Fitting a three-helix minibinder to a bacterial DAGKc domain

A protein surface that mixes oily side chains with charged and polar groups makes conflicting demands. A partner must cover the nonpolar patches while giving any polar group it buries something to pair with. The site considered here, on a bacterial DAGKc domain-containing protein, posed this problem for a 63-residue minibinder. All structures and outcomes described were computed rather than measured.

Target sequence: MKALLIVNPSAGGEQAKEYEQQAKEKLAMFFDEVEVKHTKEAGDATQFASEAVGVFDSVFAMGGDGTVNEAISGLAPHDHRPNFGFFPLGTVNDLARALAIPLDPQEAIDTFDIAHSRPIDIGQINDEYFMNVVAIGMIPAAINNVEVEEKTKLGKMAYFVSGLREVRKNESHQFDVALTAADETKQLSIESSTLIIGSSNSVGGFESLLPKASTKDGKLHLIYLKDSNLWETIKSIPELLKGVTESNEVLGYETFEKAEISLKGNTSIETNVDGDAGPELPVTIQLLPQHLTVYCGEEKNEETHSLRAEKQS

Starting binder: SKEEDIDRRFPELYKKLRKKAKKKGMSSATAMILFAVFNRIYVKMKDDDDPEEIIDELIEILE

Predicted structure:
Amino acid sequence: MKALLIVNPSAGGEQAKEYEQQAKEKLAMFFDEVEVKHTKEAGDATQFASEAVGVFDSVFAMGGDGTVNEAISGLAPHDHRPNFGFFPLGTVNDLARALAIPLDPQEAIDTFDIAHSRPIDIGQINDEYFMNVVAIGMIPAAINNVEVEEKTKLGKMAYFVSGLREVRKNESHQFDVALTAADETKQLSIESSTLIIGSSNSVGGFESLLPKASTKDGKLHLIYLKDSNLWETIKSIPELLKGVTESNEVLGYETFEKAEISLKGNTSIETNVDGDAGPELPVTIQLLPQHLTVYCGEEKNEETHSLRAEKQS
Amino acid sequence: SKEEDIDRRFPELYKKLRKKAKKKGMSSATAMILFAVFNRIYVKMKDDDDPEEIIDELIEILE
Repeated sequence: MKALLIVNPSAGGEQAKEYEQQAKEKLAMFFDEVEVKHTKEAGDATQFASEAVGVFDSVFAMGGDGTVNEAISGLAPHDHRPNFGFFPLGTVNDLARALAIPLDPQEAIDTFDIAHSRPIDIGQINDEYFMNVVAIGMIPAAINNVEVEEKTKLGKMAYFVSGLREVRKNESHQFDVALTAADETKQLSIESSTLIIGSSNSVGGFESLLPKASTKDGKLHLIYLKDSNLWETIKSIPELLKGVTESNEVLGYETFEKAEISLKGNTSIETNVDGDAGPELPVTIQLLPQHLTVYCGEEKNEETHSLRAEKQS
Repeated sequence: SKEEDIDRRFPELYKKLRKKAKKKGMSSATAMILFAVFNRIYVKMKDDDDPEEIIDELIEILE
């Protein structure tokens, strides 16, 4: 068996080379050949993962969320997808938590076991893939990408104010939404400033605001902000922090497998996909159920999780 | 001015919300909808007669 290890050498600081070597050594316990490729620029992990199809039996990513996302996006378009694994470096990785993969790089490497894997759902928007979330009608991703906000005090303040003023300029939109689930399609006319579509990976697993969701619930989740008065909006925040699984006076909520979303009229807006600029409306958003098999941490019942993971869903 | 006071204080509320979103249990979709809710409050608050009461309520909620 052959494994490809894709490494972002800029992640993990000075320890990155040590973790890379340890990951290579760990993988060599399970794979006859382990090839390492280093990313140099955005898109490299996607290219390396795509080229690995039909050549490698497994693909591994070592880096942050961006590297992991790029690698998965490189595999997702192919019919025959190698198993995927990853060793998180640096920041928090939401997928690692959902799959019980340790966030400490050394522990993630030390506990890796080829026998532990399960399928995960992947989101698709037009020709792109997403792991977590699509936002529509929100102001630029800079407000929703909080990493920039932590770098400088003065930059943070000006950045927040600029982003908040962009929200003030945004008007409610009239969306035409067709949601398909279980071979039934429903048509909605939604007036909102904001639509948010979450995959099960972004809503699932742990003490989340949507506590019933999982990485394999077979659904995408539409949340949208209804028109409501200021105090109703403020009072909804504690409920959101406890978890919301249904529509209320402030939020609309739907589940679906496929959506067609467009604006009424002759204008269009861009989407934001996992924090980056995405396609303009109209879009087709769909779930690719159980689209990728991913090596995971031990979840308590190893025998039923490994080769019989589908029976646990 | 009232608008200047809001613009000074509201970024601190975003910092508190971000800290809650980084706690290991809040999904990315939930974090985005909470940010959208806070953005709406910011916009509507500038037209309200008592933005201080609104800010005090948000601080209490985010404790």

At the start, binder helix 1 lay along target Met157, Phe160 and Leu164. Helix 2 crossed target Val133, Ile196, Leu225 and Leu240, and helix 3 met target Trp231 and Ile234. Each step below made replacements in the best design so far and was compared with it. Residues numbered up to 63 are the binder's, and higher numbers are the target's.

The first step, R18G/V43F/K44M, ranked about the same. Gly18 gave up a salt bridge with target Glu149. Phe43 touched Arg168 and Lys169, where valine had touched Val167 and Arg168, and Met44 kept the lysine's contact with Leu230 while adding Asn229. The binder also shifted on the target, and losses and gains may have cancelled. The starting design was retained.

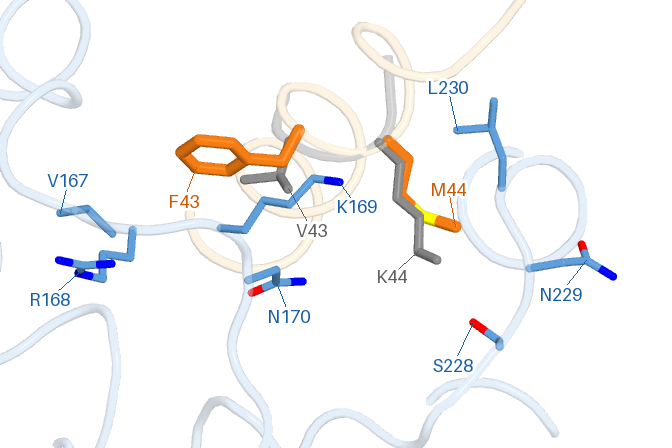
V43F and K44M near target Val167, Arg168, Lys169 and Leu230, with old side chains in gray, new ones in orange and target residues in blue. Dashes in these pictures mark polar contacts in a single prediction; the text follows the consensus of the predictions, so the two can differ.

With F35Q/N39L, predicted affinity increased. Phe35 had only grazed target Ile143, whereas Gln35 formed a hydrogen bond with Asn144. Leu39 kept the asparagine's contact with Val167 and also reached Ile143. The pair apparently improved the chemical match, putting an amide beside an amide and a hydrocarbon among hydrocarbons, though neither replacement was tested alone. Both were carried forward.

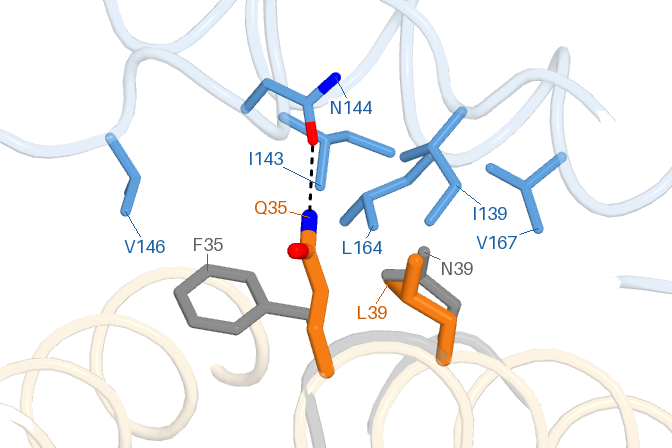
N39L and F35Q beside target Ile143, Asn144 and Val167.

A29R/I33T ranked better and became the best design so far. Ala29 had made only glancing contacts. The much longer Arg29 lay against target Gly198, His221 and Ile223, and hydrogen-bonded to His221 and the Val244 backbone. Thr33 kept Leu251 but exchanged Ile196 and Ile223 for Val244. Arginine probably suited this space because its hydrocarbon stem can fill a gap while its tip finds polar partners, and the smaller threonine may have made room.

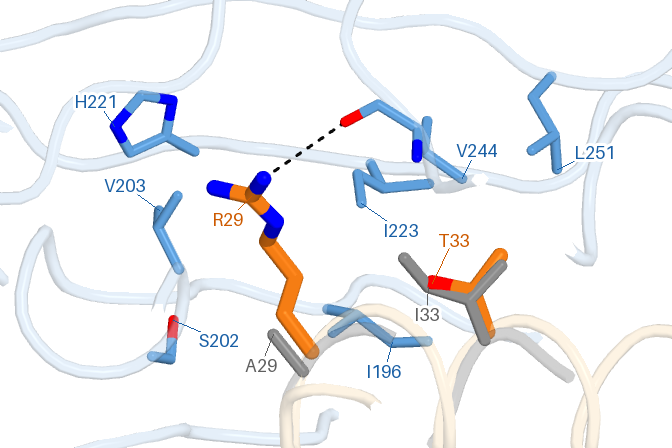
A29R and I33T among target Ile196, His221, Ile223, Val244 and Leu251.

Next, D7G/K46L ranked worse and was discarded. Leu46 rested against target Arg168, which the lysine had scarcely reached. Asp7 had formed a salt bridge with Arg165 at the start, but by now it had no stable contact, and neither did Gly7. The contacts offered little explanation, although glycine's flexibility may have weakened helix 1.

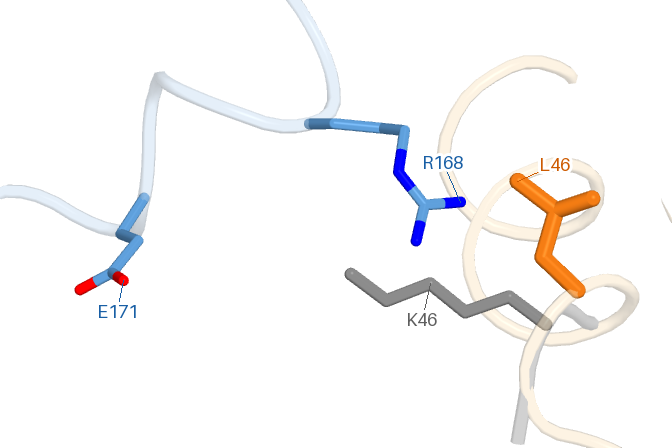
K46L near target Arg168 and Glu171.

Predicted affinity decreased with D7G/R29G, which was also dropped. Gly29 made a backbone hydrogen bond to target Ser202 but lost the arginine's contacts with Gly198, His221, Ile223 and Val244. Gly7 only brushed Val161. The result fitted a useful role for Arg29, but the accompanying D7G prevented a firm assignment.

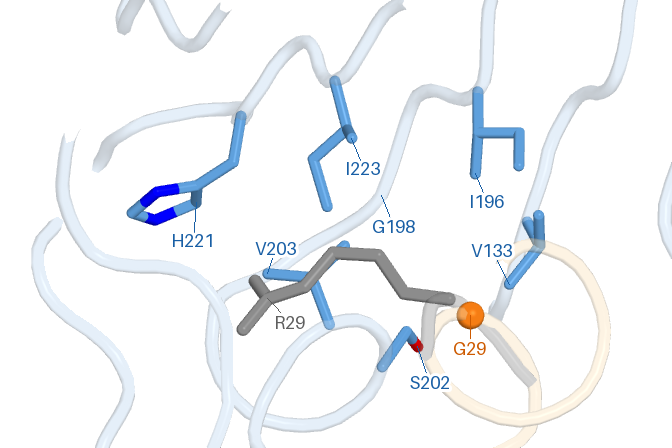
R29G with target Gly198, Ser202, His221 and Ile223.

T30N/M32L left the ranking essentially unchanged and was not adopted. Asn30 preserved the threonine's hydrogen bond to target Glu207 and added one to the Val244 backbone. Leu32 kept Val133 but lost Ala135 and Ile196, which the unbranched methionine had reached. A polar gain may have offset a loss of packing.

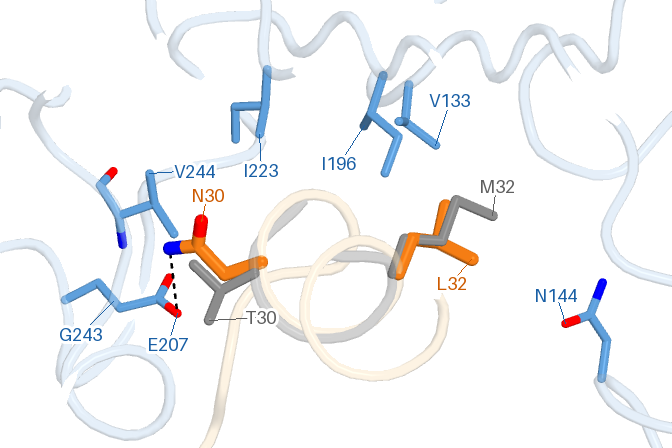
M32L and T30N near target Val133, Ile196, Glu207 and Val244.

The step P11A/K44L/P51A was about equal by the score, so the best design so far stood. Ala11 retained target Phe160 but lost the proline's contacts with Met157 and Leu164. Position 51 stayed clear of the target. Leu44 touched Leu230 as lysine and methionine had, suggesting that this contact depended on a hydrocarbon chain more than on charge.

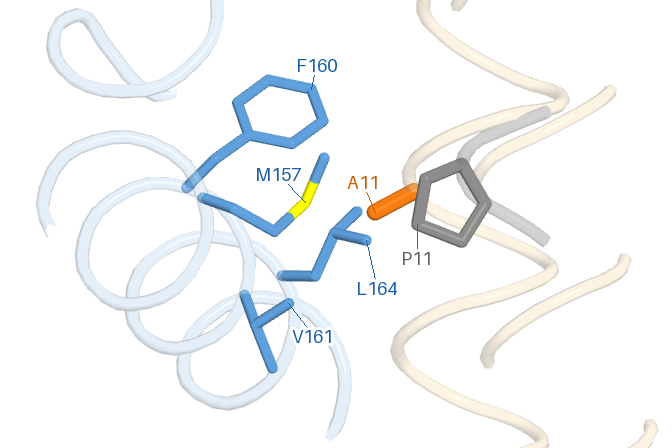
P11A facing target Met157, Phe160, Val161 and Leu164.

F10L/R40Q/E57I ranked far worse and was rejected. Before the change, Phe10 had covered target Leu164, Arg40 had lain along Leu225 and hydrogen-bonded to the Lys226 backbone, and Glu57 had touched Trp231 and Ile234. The variant could not be placed reliably on the target, so its contacts were unknown. All three helices had been altered, and no single cause could be identified.

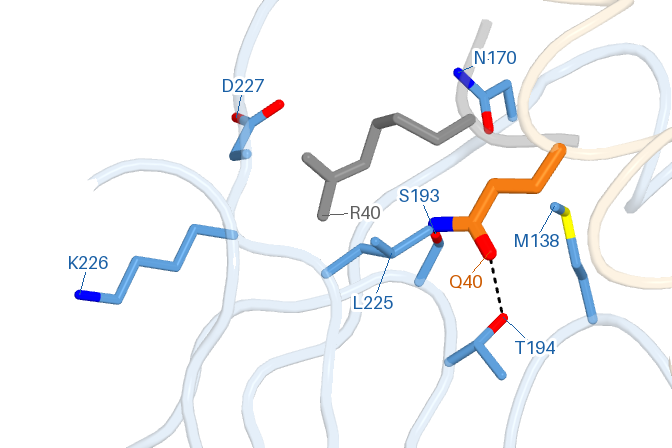
R40Q near target Leu225, Lys226 and Asp227.

L39F/R40P/I41V was likewise far inferior by the score and was set aside. No dependable complex emerged to show what became of the contacts of Leu39 with target Val167, Arg40 with Leu225 and Lys226, or Ile41 with Leu230, Thr233 and Ile234. Proline was a plausible cause: it removed the arginine side chain and, lacking a backbone amide hydrogen, could have disrupted helix 2.

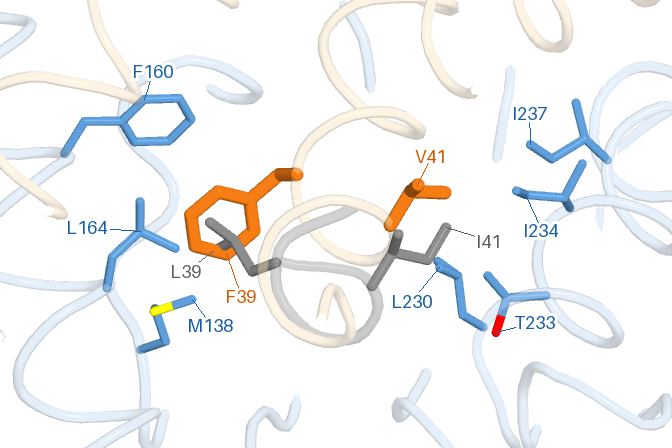
L39F and I41V with target Met138, Leu164, Leu230, Thr233 and Ile234.

E3S/D7G ranked worse and was not kept. Ser3 lost the glutamate's salt bridge with target Arg168, Gly7 made no lasting contact, and binder Phe10 came away from Leu164. Every step containing D7G had now lowered the ranking, consistent with a cost for glycine in this helix, although it always had a companion replacement.

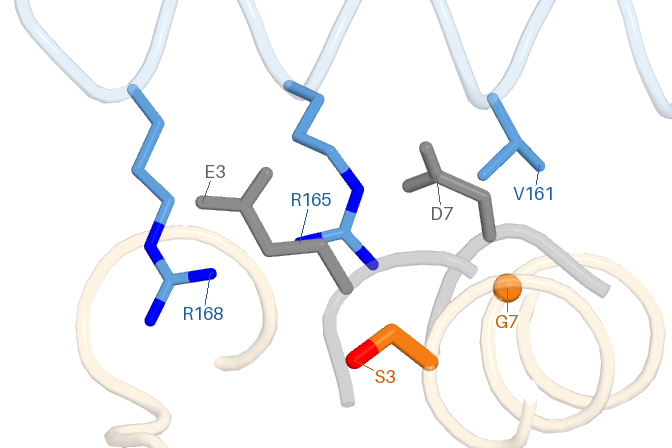
D7G and E3S opposite target Val161, Arg165 and Arg168.

With D7E/I54E, predicted affinity decreased sharply, and the variant was abandoned. Its position on the target was too uncertain for contacts to be read. D7E conserved the charge of a residue with no stable partner, whereas I54E put a carboxylate where isoleucine had nestled among target Leu230, Trp231 and Ile234. The cost of stripping water from a charge in that oily patch was the likelier explanation.

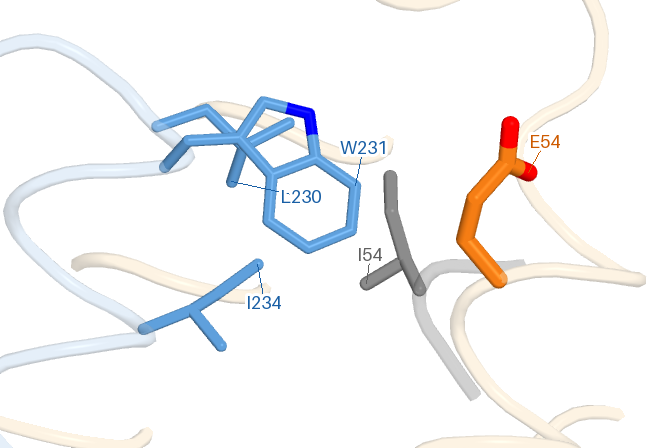
I54E beside target Leu230, Trp231 and Ile234, with the variant laid onto the earlier design's pose.

E3W/R40W also ranked far worse and was discarded. Trp3 leaned on target Arg165 in place of the salt bridge with Arg168. Trp40 touched Thr233 but lost both Leu225 and the hydrogen bond to the Lys226 backbone, while helix 1 lost contacts with Phe160 and Leu164. Glutamine, proline and tryptophan at position 40 had each accompanied a large decline. This suggested a need for arginine's long stem and hydrogen-bonding tip, though no step isolated it.

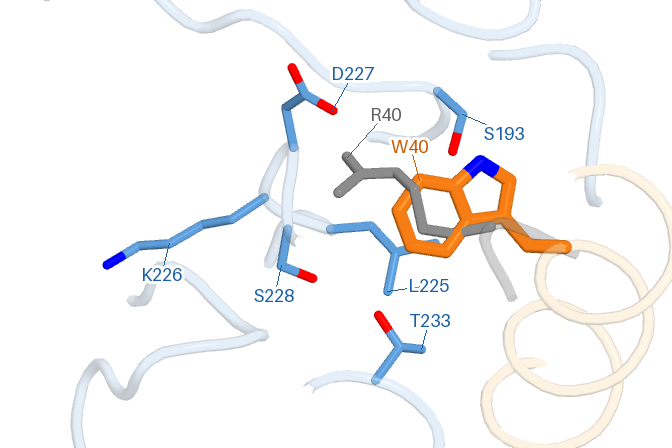
R40W among target Leu225, Lys226, Ser228 and Thr233.

K15R/Y42V was inferior by the score and went no further. Arg15 reached target Leu154, whereas the lysine had only skimmed Met157. Val42 contacted Val161 and Arg165 instead of the tyrosine's Leu164 and Arg168. The contacts of helix 1 were rearranged as well, so the aromatic ring may have helped to seat this side of the binder.

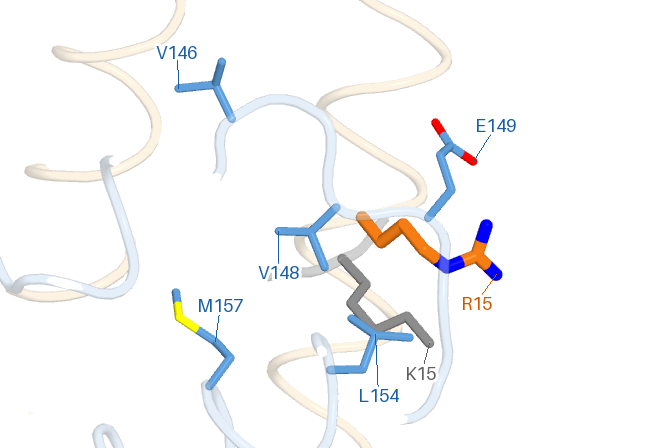
K15R near target Glu149, Leu154 and Met157.

I6L/L58M ranked far worse and was rejected, despite its conservative chemistry. Position 6 had no stable target contact in either form, and Met58, like leucine, only grazed Ile234 and Ile237. Elsewhere, binder Lys24 and Met26 lost Phe206, and Ser27 lost its hydrogen bond to Glu207. The local contacts did not explain so large a decline; altered packing within the binder was one possibility.

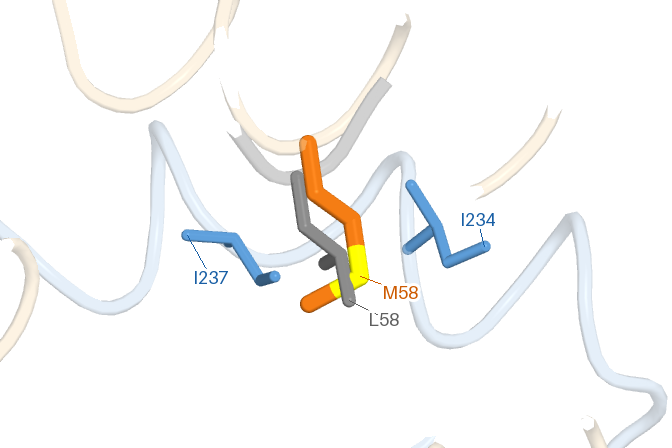
L58M beside target Ile234 and Ile237.

For I41A/V43Y/I54A, predicted affinity increased, and all three replacements were kept. Tyr43 exchanged the valine's contact with target Val167 for a hydrogen bond to the Leu164 backbone, a bond not seen with the earlier phenylalanine. Ala41 only brushed Leu230, Thr233 and Ile234, which isoleucine had pressed against, and Ala54 retained Leu230 and Trp231 but lost Ile234. The smaller residues may have let the binder settle differently, since Lys44 gained a hydrogen bond to the Ser228 backbone, although Arg29 lost its bond to His221. The credit could not be divided among the three.

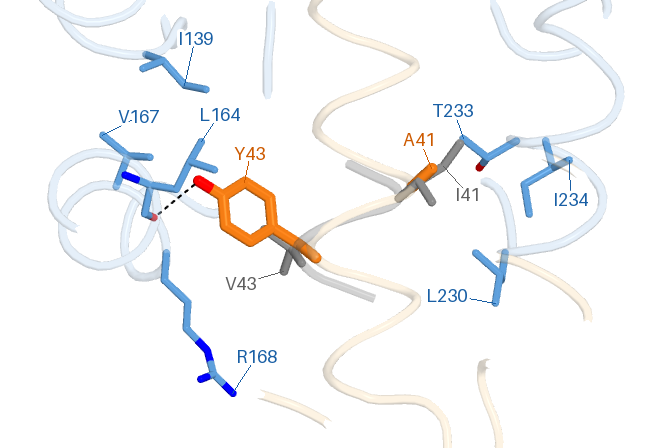
V43Y and I41A with target Leu164, Val167, Leu230, Thr233 and Ile234.

This design, carrying A29R/I33T/F35Q/N39L/I41A/V43Y/I54A, was the best overall. It ranked far better than the start, and its interface was predicted with confidence.

Final binder: SKEEDIDRRFPELYKKLRKKAKKKGMSSRTAMTLQAVFLRAYYKMKDDDDPEEAIDELIEILE

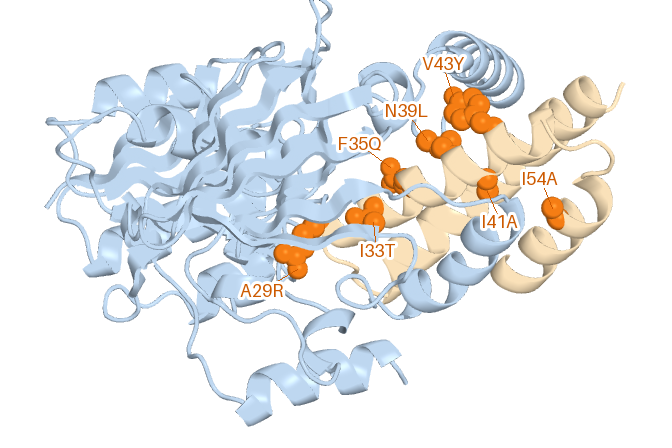
The whole final complex, with the target in pale blue, the binder in pale orange and side chains that differ from the start as orange spheres.

The predictions favored a binder whose central helix combined nonpolar packing with well-placed hydrogen bonds. Arginine suited position 29, against target His221 and Ile223, and position 40, along Leu225 with its tip free to bond near Lys226 and Ser228. Nonpolar Met32, Leu34, Val37 and Leu39 covered target Val133, Leu240, Leu225 and Ile139. Small polar residues at 27, 28 and 30 paired with target Glu207 and Asp94, and the improved designs carried threonine at 33 and glutamine at 35.

On one flank, the favored arrangement set aromatic residues at 10, 14 and 42 against target Phe160 and Leu164, with Tyr43 bonding to the backbone and Asp7 again paired with Arg165. On the other, the patch around target Leu230 and Trp231 accepted nonpolar residues as small as alanine at 41 and 54. The predictions argued against a charge at 54, glycine at 7 or 29, a small residue at 42, replacement of Arg40, and even mild changes to the Ile6 and Leu58 pair. Because every step combined replacements, these preferences remained inferences.